Mutating a nanobody against a Fido domain-containing protein

Target, a Fido domain-containing protein: MTVFYLTAEEVLTIADHACDDMQVAVRDIGLLESAVARPAASMFGEEAYADLFDKAAALMQSLAVNHPFLDGNKRTAWLSTMVFLRINGIELRPDIDAAEHLIISVATGDVEEIKVIAEGLRRLR

Starting nanobody binder, numbered sequentially rather than by an antibody scheme: QVQLVESGGGLVQAGGSLRLSCAVSGRTLGRAALGWFRQAPGKEREFVATIEWSDGSTLYADSVKGRFTISRDTAKNMVFLQMNSLKIEDTALYYCAVGIIIRLSRGIILLIPFYWGQGTQVTVSS

Co-folded model of the target and the binder:
Amino acid sequence: MTVFYLTAEEVLTIADHACDDMQVAVRDIGLLESAVARPAASMFGEEAYADLFDKAAALMQSLAVNHPFLDGNKRTAWLSTMVFLRINGIELRPDIDAAEHLIISVATGDVEEIKVIAEGLRRLR
Amino acid sequence: QVQLVESGGGLVQAGGSLRLSCAVSGRTLGRAALGWFRQAPGKEREFVATIEWSDGSTLYADSVKGRFTISRDTAKNMVFLQMNSLKIEDTALYYCAVGIIIRLSRGIILLIPFYWGQGTQVTVSS
Repeated sequence: MTVFYLTAEEVLTIADHACDDMQVAVRDIGLLESAVARPAASMFGEEAYADLFDKAAALMQSLAVNHPFLDGNKRTAWLSTMVFLRINGIELRPDIDAAEHLIISVATGDVEEIKVIAEGLRRLR
Repeated sequence: QVQLVESGGGLVQAGGSLRLSCAVSGRTLGRAALGWFRQAPGKEREFVATIEWSDGSTLYADSVKGRFTISRDTAKNMVFLQMNSLKIEDTALYYCAVGIIIRLSRGIILLIPFYWGQGTQVTVSS
């Protein structure tokens, strides 16, 4: 199955929506590019994140934790995750409160394991 | 808090028509987009149609283009799905949703829902 990945440009577009069309301010472009690249990362010739939900979790964690924007990093991380899954055929059914709790837990480091984050995303399906 | 209430589902013969309604309450719709998704048993929920609240711009899934029409009544906070030339494969639970439209590069346009209704069943018989 071919996985479709978001680009940094597409994440910038998503960030515009997260900031209610206020000007998006990138704090660190290198951190943005690193977060965007993470889902396709490989190690020793093997994908670091083979499962689609593991890839989504990696994207969400990196955007939320790396803080590539001055503001709106949590909202951008969440929306980017929904968009990533959607372009790969998965529609999440977010309970707004459950989604918020998950992204805050990831951003603060209360939840760090990719498999745990991925399972959290699966439960929003 | 947003509440969405669907109505208009039912049993219809193939080739027939149905009109679904969705009443939206609890929030000003502003920049919102409203739309319809459907889920057949054992399948993933799939996008059907969306309309931007502010300007009435529409987007349809390829499988329903030319057969379904989405419309809105801004005075009543309602969205409608007119379904014509129904096929057996249109049988599904139809959900109204509200969220935002995200436009990506290469012409990809997605409704990303934040709130869902409970659904209304559409059953198309031969």

All structures and effects on binding come from a computer model of the interface, not from measurements.

Q: Binder R31 forms a salt bridge with target D21, and S105 hydrogen-bonds to target E10. What do R31K and S105K do?

A: Predicted binding is essentially unchanged, so the starting design remains the baseline. K31 hydrogen-bonds to the backbone of target D20 and K105 pairs with target E9, apparently an even trade of polar contacts.

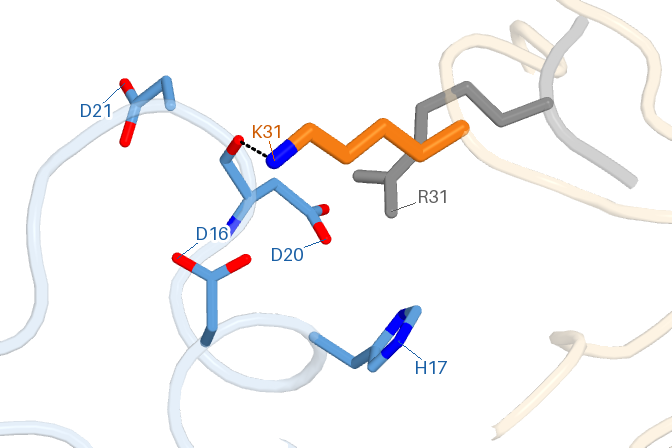
R31K near target D16, H17, D20 and D21, with the old side chain gray, the new one orange and target residues blue. Each close-up shows one of several predicted models, with close polar atoms joined by dashes; a bond that most other predictions lack is treated as absent in the text.

Q: Binder L29 and G30, in CDR1, have no stable contact with the target. How do L29K and G30S fare?

A: The calculation favors this variant, which becomes the baseline. K29 rests against target D20, while S30 finds no partner. A positive charge may suit this acidic spot, though neither mutation is tested alone.

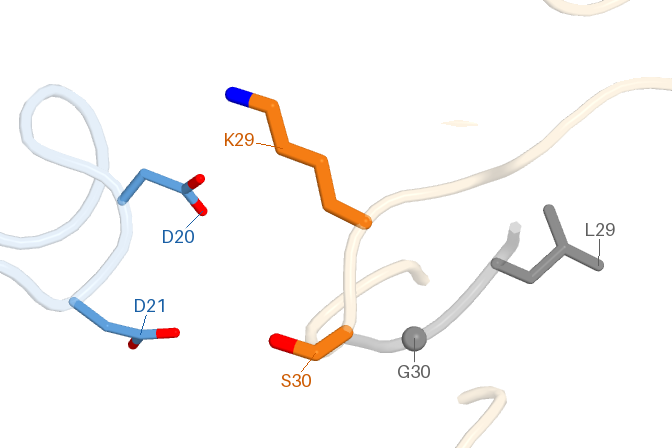
L29K and G30S near target D20 and D21, with the old binder overlaid on the new pose.

Q: In CDR3, binder R106 bonds to target E10 and the Y5 backbone, and I112 lies against target V83 and R86. What follows from R106Q and I112V?

A: Predicted binding is reduced. V112 keeps both neighbors, but Q106 loses its partners and the binder shifts. Neutral glutamine cannot form the salt bridge, which may have anchored the loop.

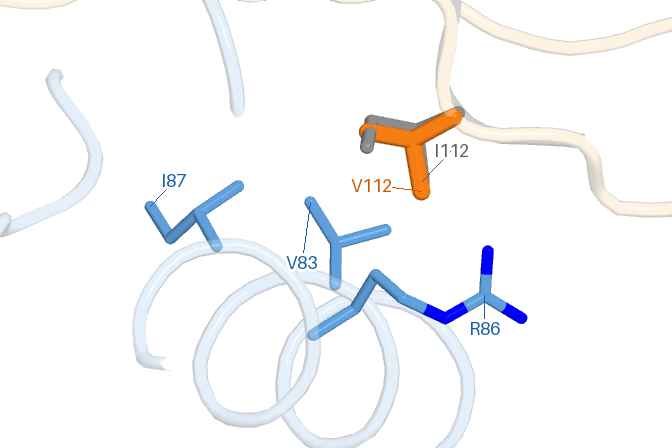
I112V near target V83, R86 and I87, with the old binder overlaid on the new pose.

Q: Binder R31 now pairs with target D16, while D55 in CDR2 has no lasting contact. What about R31K and D55S?

A: They are predicted to be tolerated, and the baseline stays. K31 pairs with target D21 and S55 remains free, so one salt bridge seems to replace another.

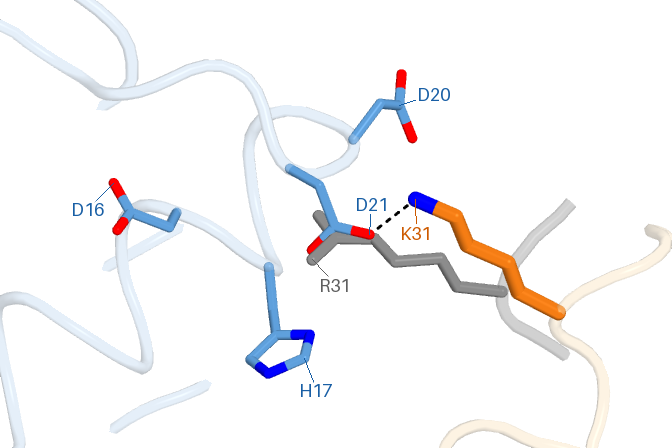
R31K near target D16, H17, D20 and D21.

Q: Binder L104 sits against target E10 and V83, R103 and P113 only graze the target, and S30 is free. How do S30A, R103K, L104G and P113A fare?

A: They are predicted to be severely damaging. The model cannot place the binder reliably, so the new contacts are unknown. Glycine may remove useful packing and loosen CDR3.

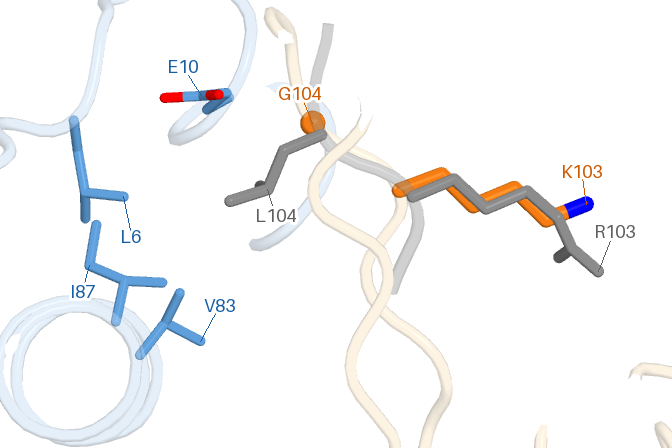
L104G and R103K with target L6, E10, V83 and I87.

Q: Binder I100 and I102 both touch target H17 and L79, with I102 also reaching I14. Binder I101 and P113 make only glancing contact. What do I100L, I101P, I102L and P113V do?

A: Predicted binding is greatly reduced, and no dependable arrangement emerges. Proline at 101 could distort the loop's backbone, but the mutations cannot be judged separately.

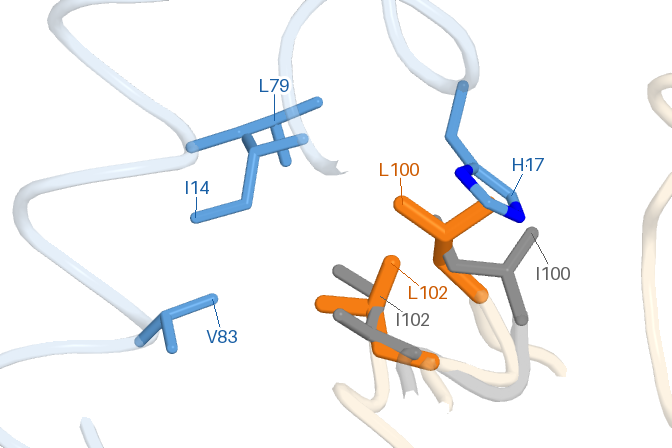
I102L and I100L with target I14, H17, L79 and V83.

Q: S30G and R106K replace the binder's free serine and the arginine that holds target Y5 and E10. What happens?

A: The calculation disfavors the pair. Neither new residue engages the target. Since lysine keeps the charge, arginine's reach and hydrogen bonding may matter, although restoring G30 could also contribute.

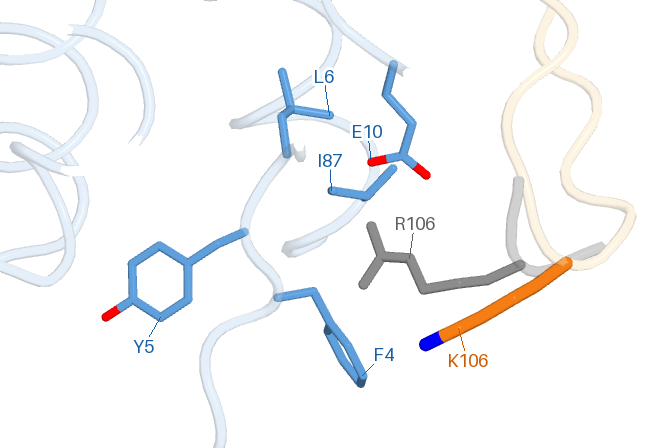
R106K near target F4, Y5, L6 and E10.

Q: Binder R31 pairs with target D16, I100 touches target H17 and L79, and binder I101 and P113 skim the surface. How do R31K, I100T, I101V and P113V fare?

A: Predicted binding is improved, giving a new baseline. T100 hydrogen-bonds to target H17, and K31 keeps the D16 salt bridge while touching H17 and D20. Binder S30 gains hydrogen bonds to target D20, V101 and V113 stay peripheral, and some framework contacts disappear. A better polar fit around H17 and D20 plausibly explains the joint gain.

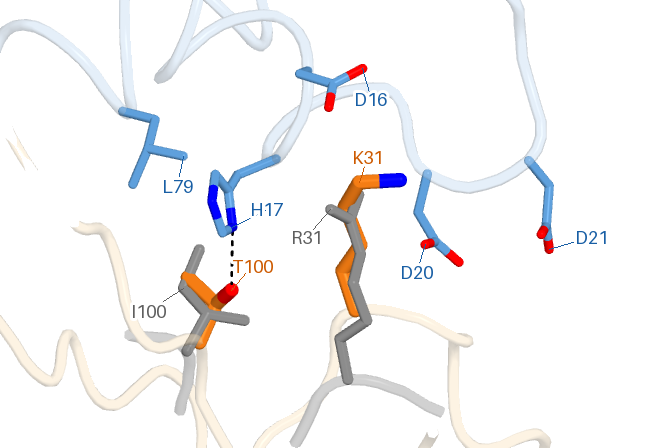
R31K and I100T near target D16, H17, D20 and L79.

Q: Binder V101 brushes target H17, and I102 nestles among target I14, H17 and L79. What comes of V101L and I102Y?

A: The calculation strongly disfavors them. L101 gains a backbone hydrogen bond to H17, Y102 trades L79 for target V83, and binder K29 and K31 lose contacts with target D20. The larger side chains may crowd the site and disturb CDR1.

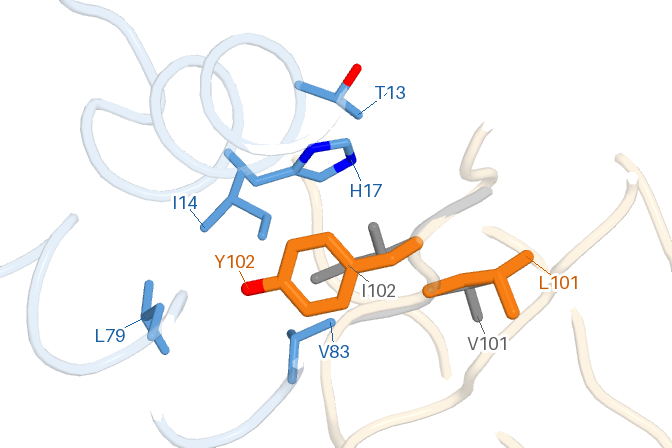
I102Y and V101L near target I14, H17, L79 and V83.

Q: Binder S30 bonds to target D20, L104 and S105 contact target E10, and Y115 leans on target I96. What about S30G, L104F, S105T and Y115M?

A: This variant is predicted to be damaging. F104 spreads onto target T13, I14 and V83 and M115 keeps I96, but the hydrogen bonds from binder positions 30 and 105 vanish. Extra packing apparently does not repay that loss.

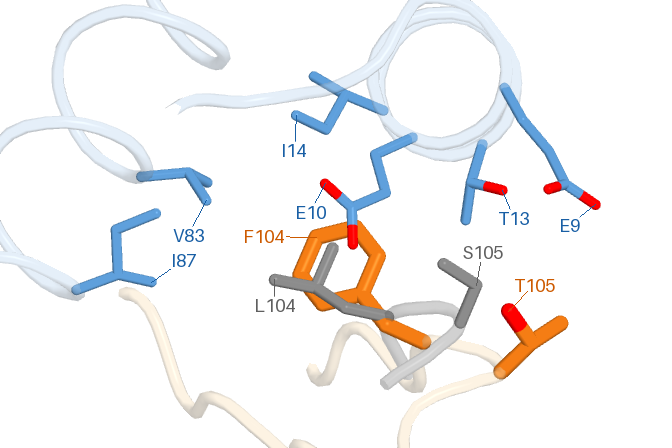
L104F and S105T near target E9, E10, T13, I14 and V83.

Q: Binder S30 holds target D20, R103 grazes target T13, R106 grips target Y5 and E10, and L110 lies against target R86. What do S30L, R103L, R106W and L110N do?

A: Predicted binding is sharply reduced. The binder docks differently, with L103 on target E91, W106 on target I96 and N110 bonded to target H17. Removing polar anchors probably undermines the earlier orientation.

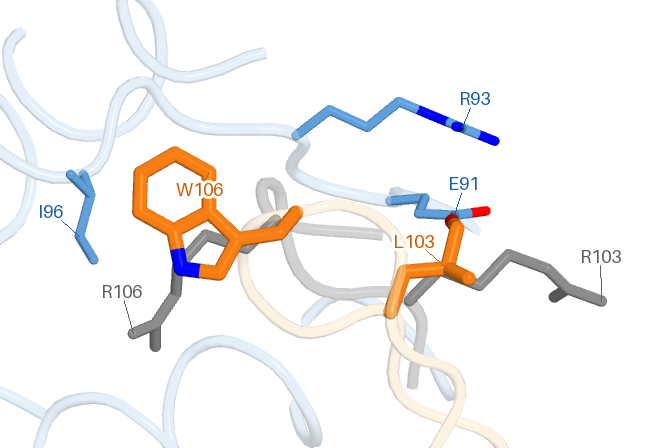
R106W and R103L near target E91, R93 and I96, with the old binder overlaid on the new pose.

Q: Binder L34 has no regular target contact, and L111 bonds to target R86 through its backbone. How do L34V and L111F fare?

A: They are predicted to be advantageous and join the baseline. V34 stays off the target and F111 keeps the backbone bond, so the contacts do not explain the gain.

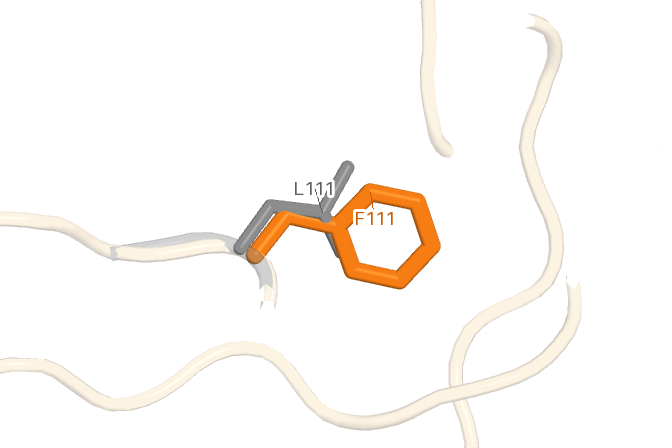
L111F, with no target residue near enough to draw.

Q: Binder L104 touches target E10 and V83, S105 bonds to E10, and binder V101 and R103 make only light contact. What follows from V101S, R103H, L104K and S105Y?

A: The variant is heavily disfavored by the calculation, which finds no trustworthy placement. A charge beside hydrophobic V83 and a bulky ring replacing serine are possible causes.

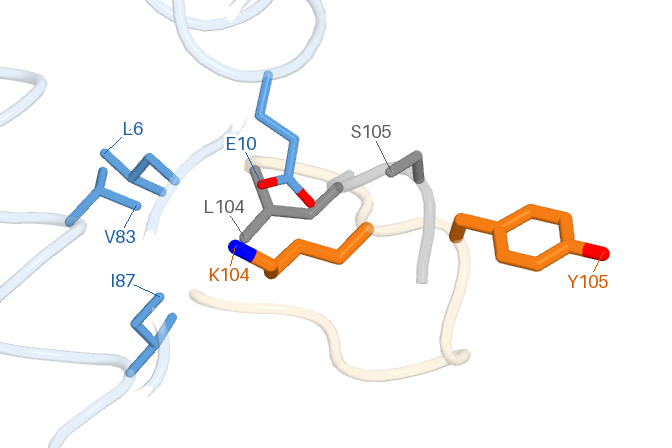
L104K and S105Y, overlaid on the earlier design's pose, with target L6, E10, V83 and I87.

Q: Binder L110 rests on target R86, which also bonds to the backbone of binder F111. What do L110F and F111K do?

A: They are predicted to be highly damaging. F110 adds contacts with target M82 and V83, but K111 loses the backbone bond, and binder I102, L104 and I112 each lose some packing. The new ring may displace its neighbors, though lysine could share the blame.

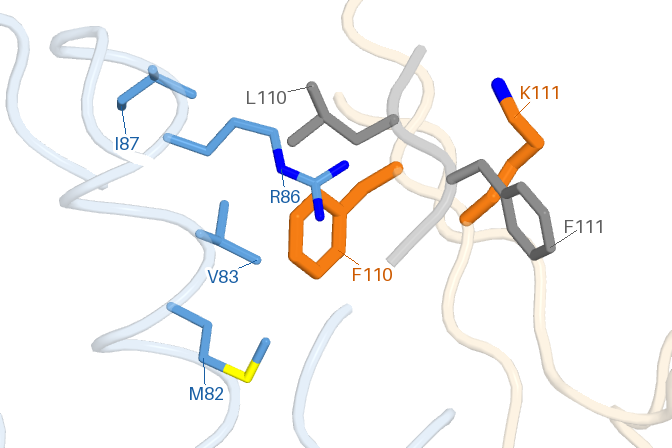
L110F and F111K near target M82, V83, R86 and I87.

Q: Binder R103 skims target T13, L104 touches target E10 and V83, F111 bonds to target R86, and Y115 meets target I96. What about R103Q, L104I, F111Y and Y115F?

A: Predicted binding is reduced. The contacts persist, except that I104 no longer reaches V83. Leucine's shape may fit better there, but this variant does not isolate it.

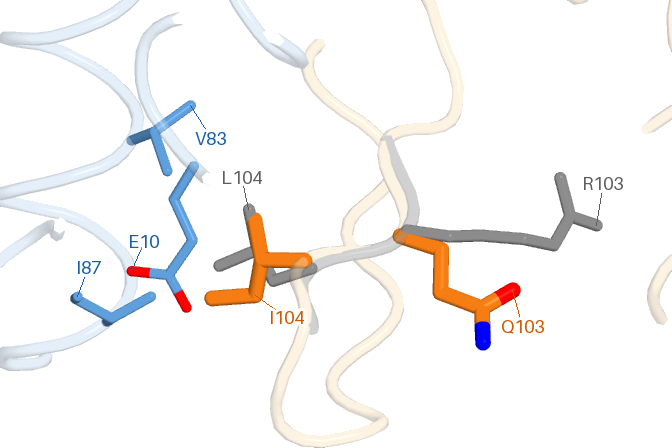
L104I and R103Q near target E10, V83 and I87.

Q: Binder S30 hydrogen-bonds to target D20, as the F111 backbone does to target R86. How do S30D and F111A fare?

A: The calculation disfavors them. A111 keeps the backbone bond, but D30 disengages, binder K31 loses its salt bridge to target D16, and L104 leaves target V83. Repulsion between D30 and this acidic patch is one plausible cause.

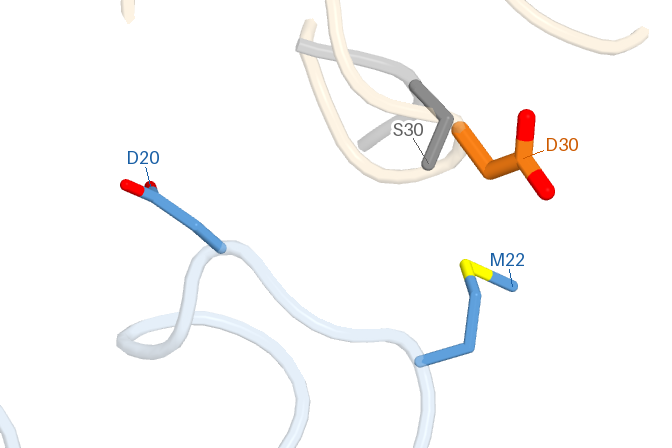
S30D near target D20 and M22.

The best design carries L29K, G30S, R31K, L34V, I100T, I101V, L111F and P113V, and its predicted binding is greatly improved over the start.

Final sequence: QVQLVESGGGLVQAGGSLRLSCAVSGRTKSKAAVGWFRQAPGKEREFVATIEWSDGSTLYADSVKGRFTISRDTAKNMVFLQMNSLKIEDTALYYCAVGTVIRLSRGIILFIVFYWGQGTQVTVSS

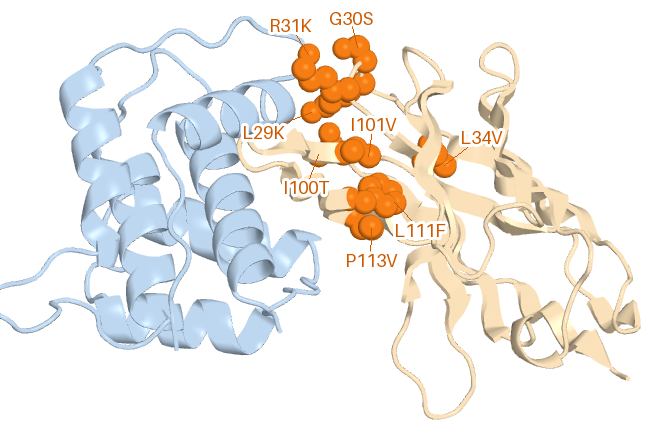
The final complex, with the target pale blue, the binder pale orange and the mutated side chains as orange spheres.

Against this target, the predictions favor a hydrophobic CDR3 core flanked by polar anchors. Binder I102, L104, L110, I112 and F114 cover target I14, L79, M82, V83 and R86, while binder Y115 rests on target I96. On one flank, lysines at binder 29 and 31 and small hydroxyl side chains at 30 and 100 suit target D16, H17 and D20. On the other, serine at 105 and arginine at 106 suit target E10. Binder position 111 bonds to R86 through its backbone, with phenylalanine favored there alongside V34.

The calculation disfavors variants that put aromatic rings at binder 102, 104 or 110, replace L104 or R106, or remove the hydroxyl at 30, even when new contacts appear. Because the mutations come in groups, each of these single-position preferences remains an inference.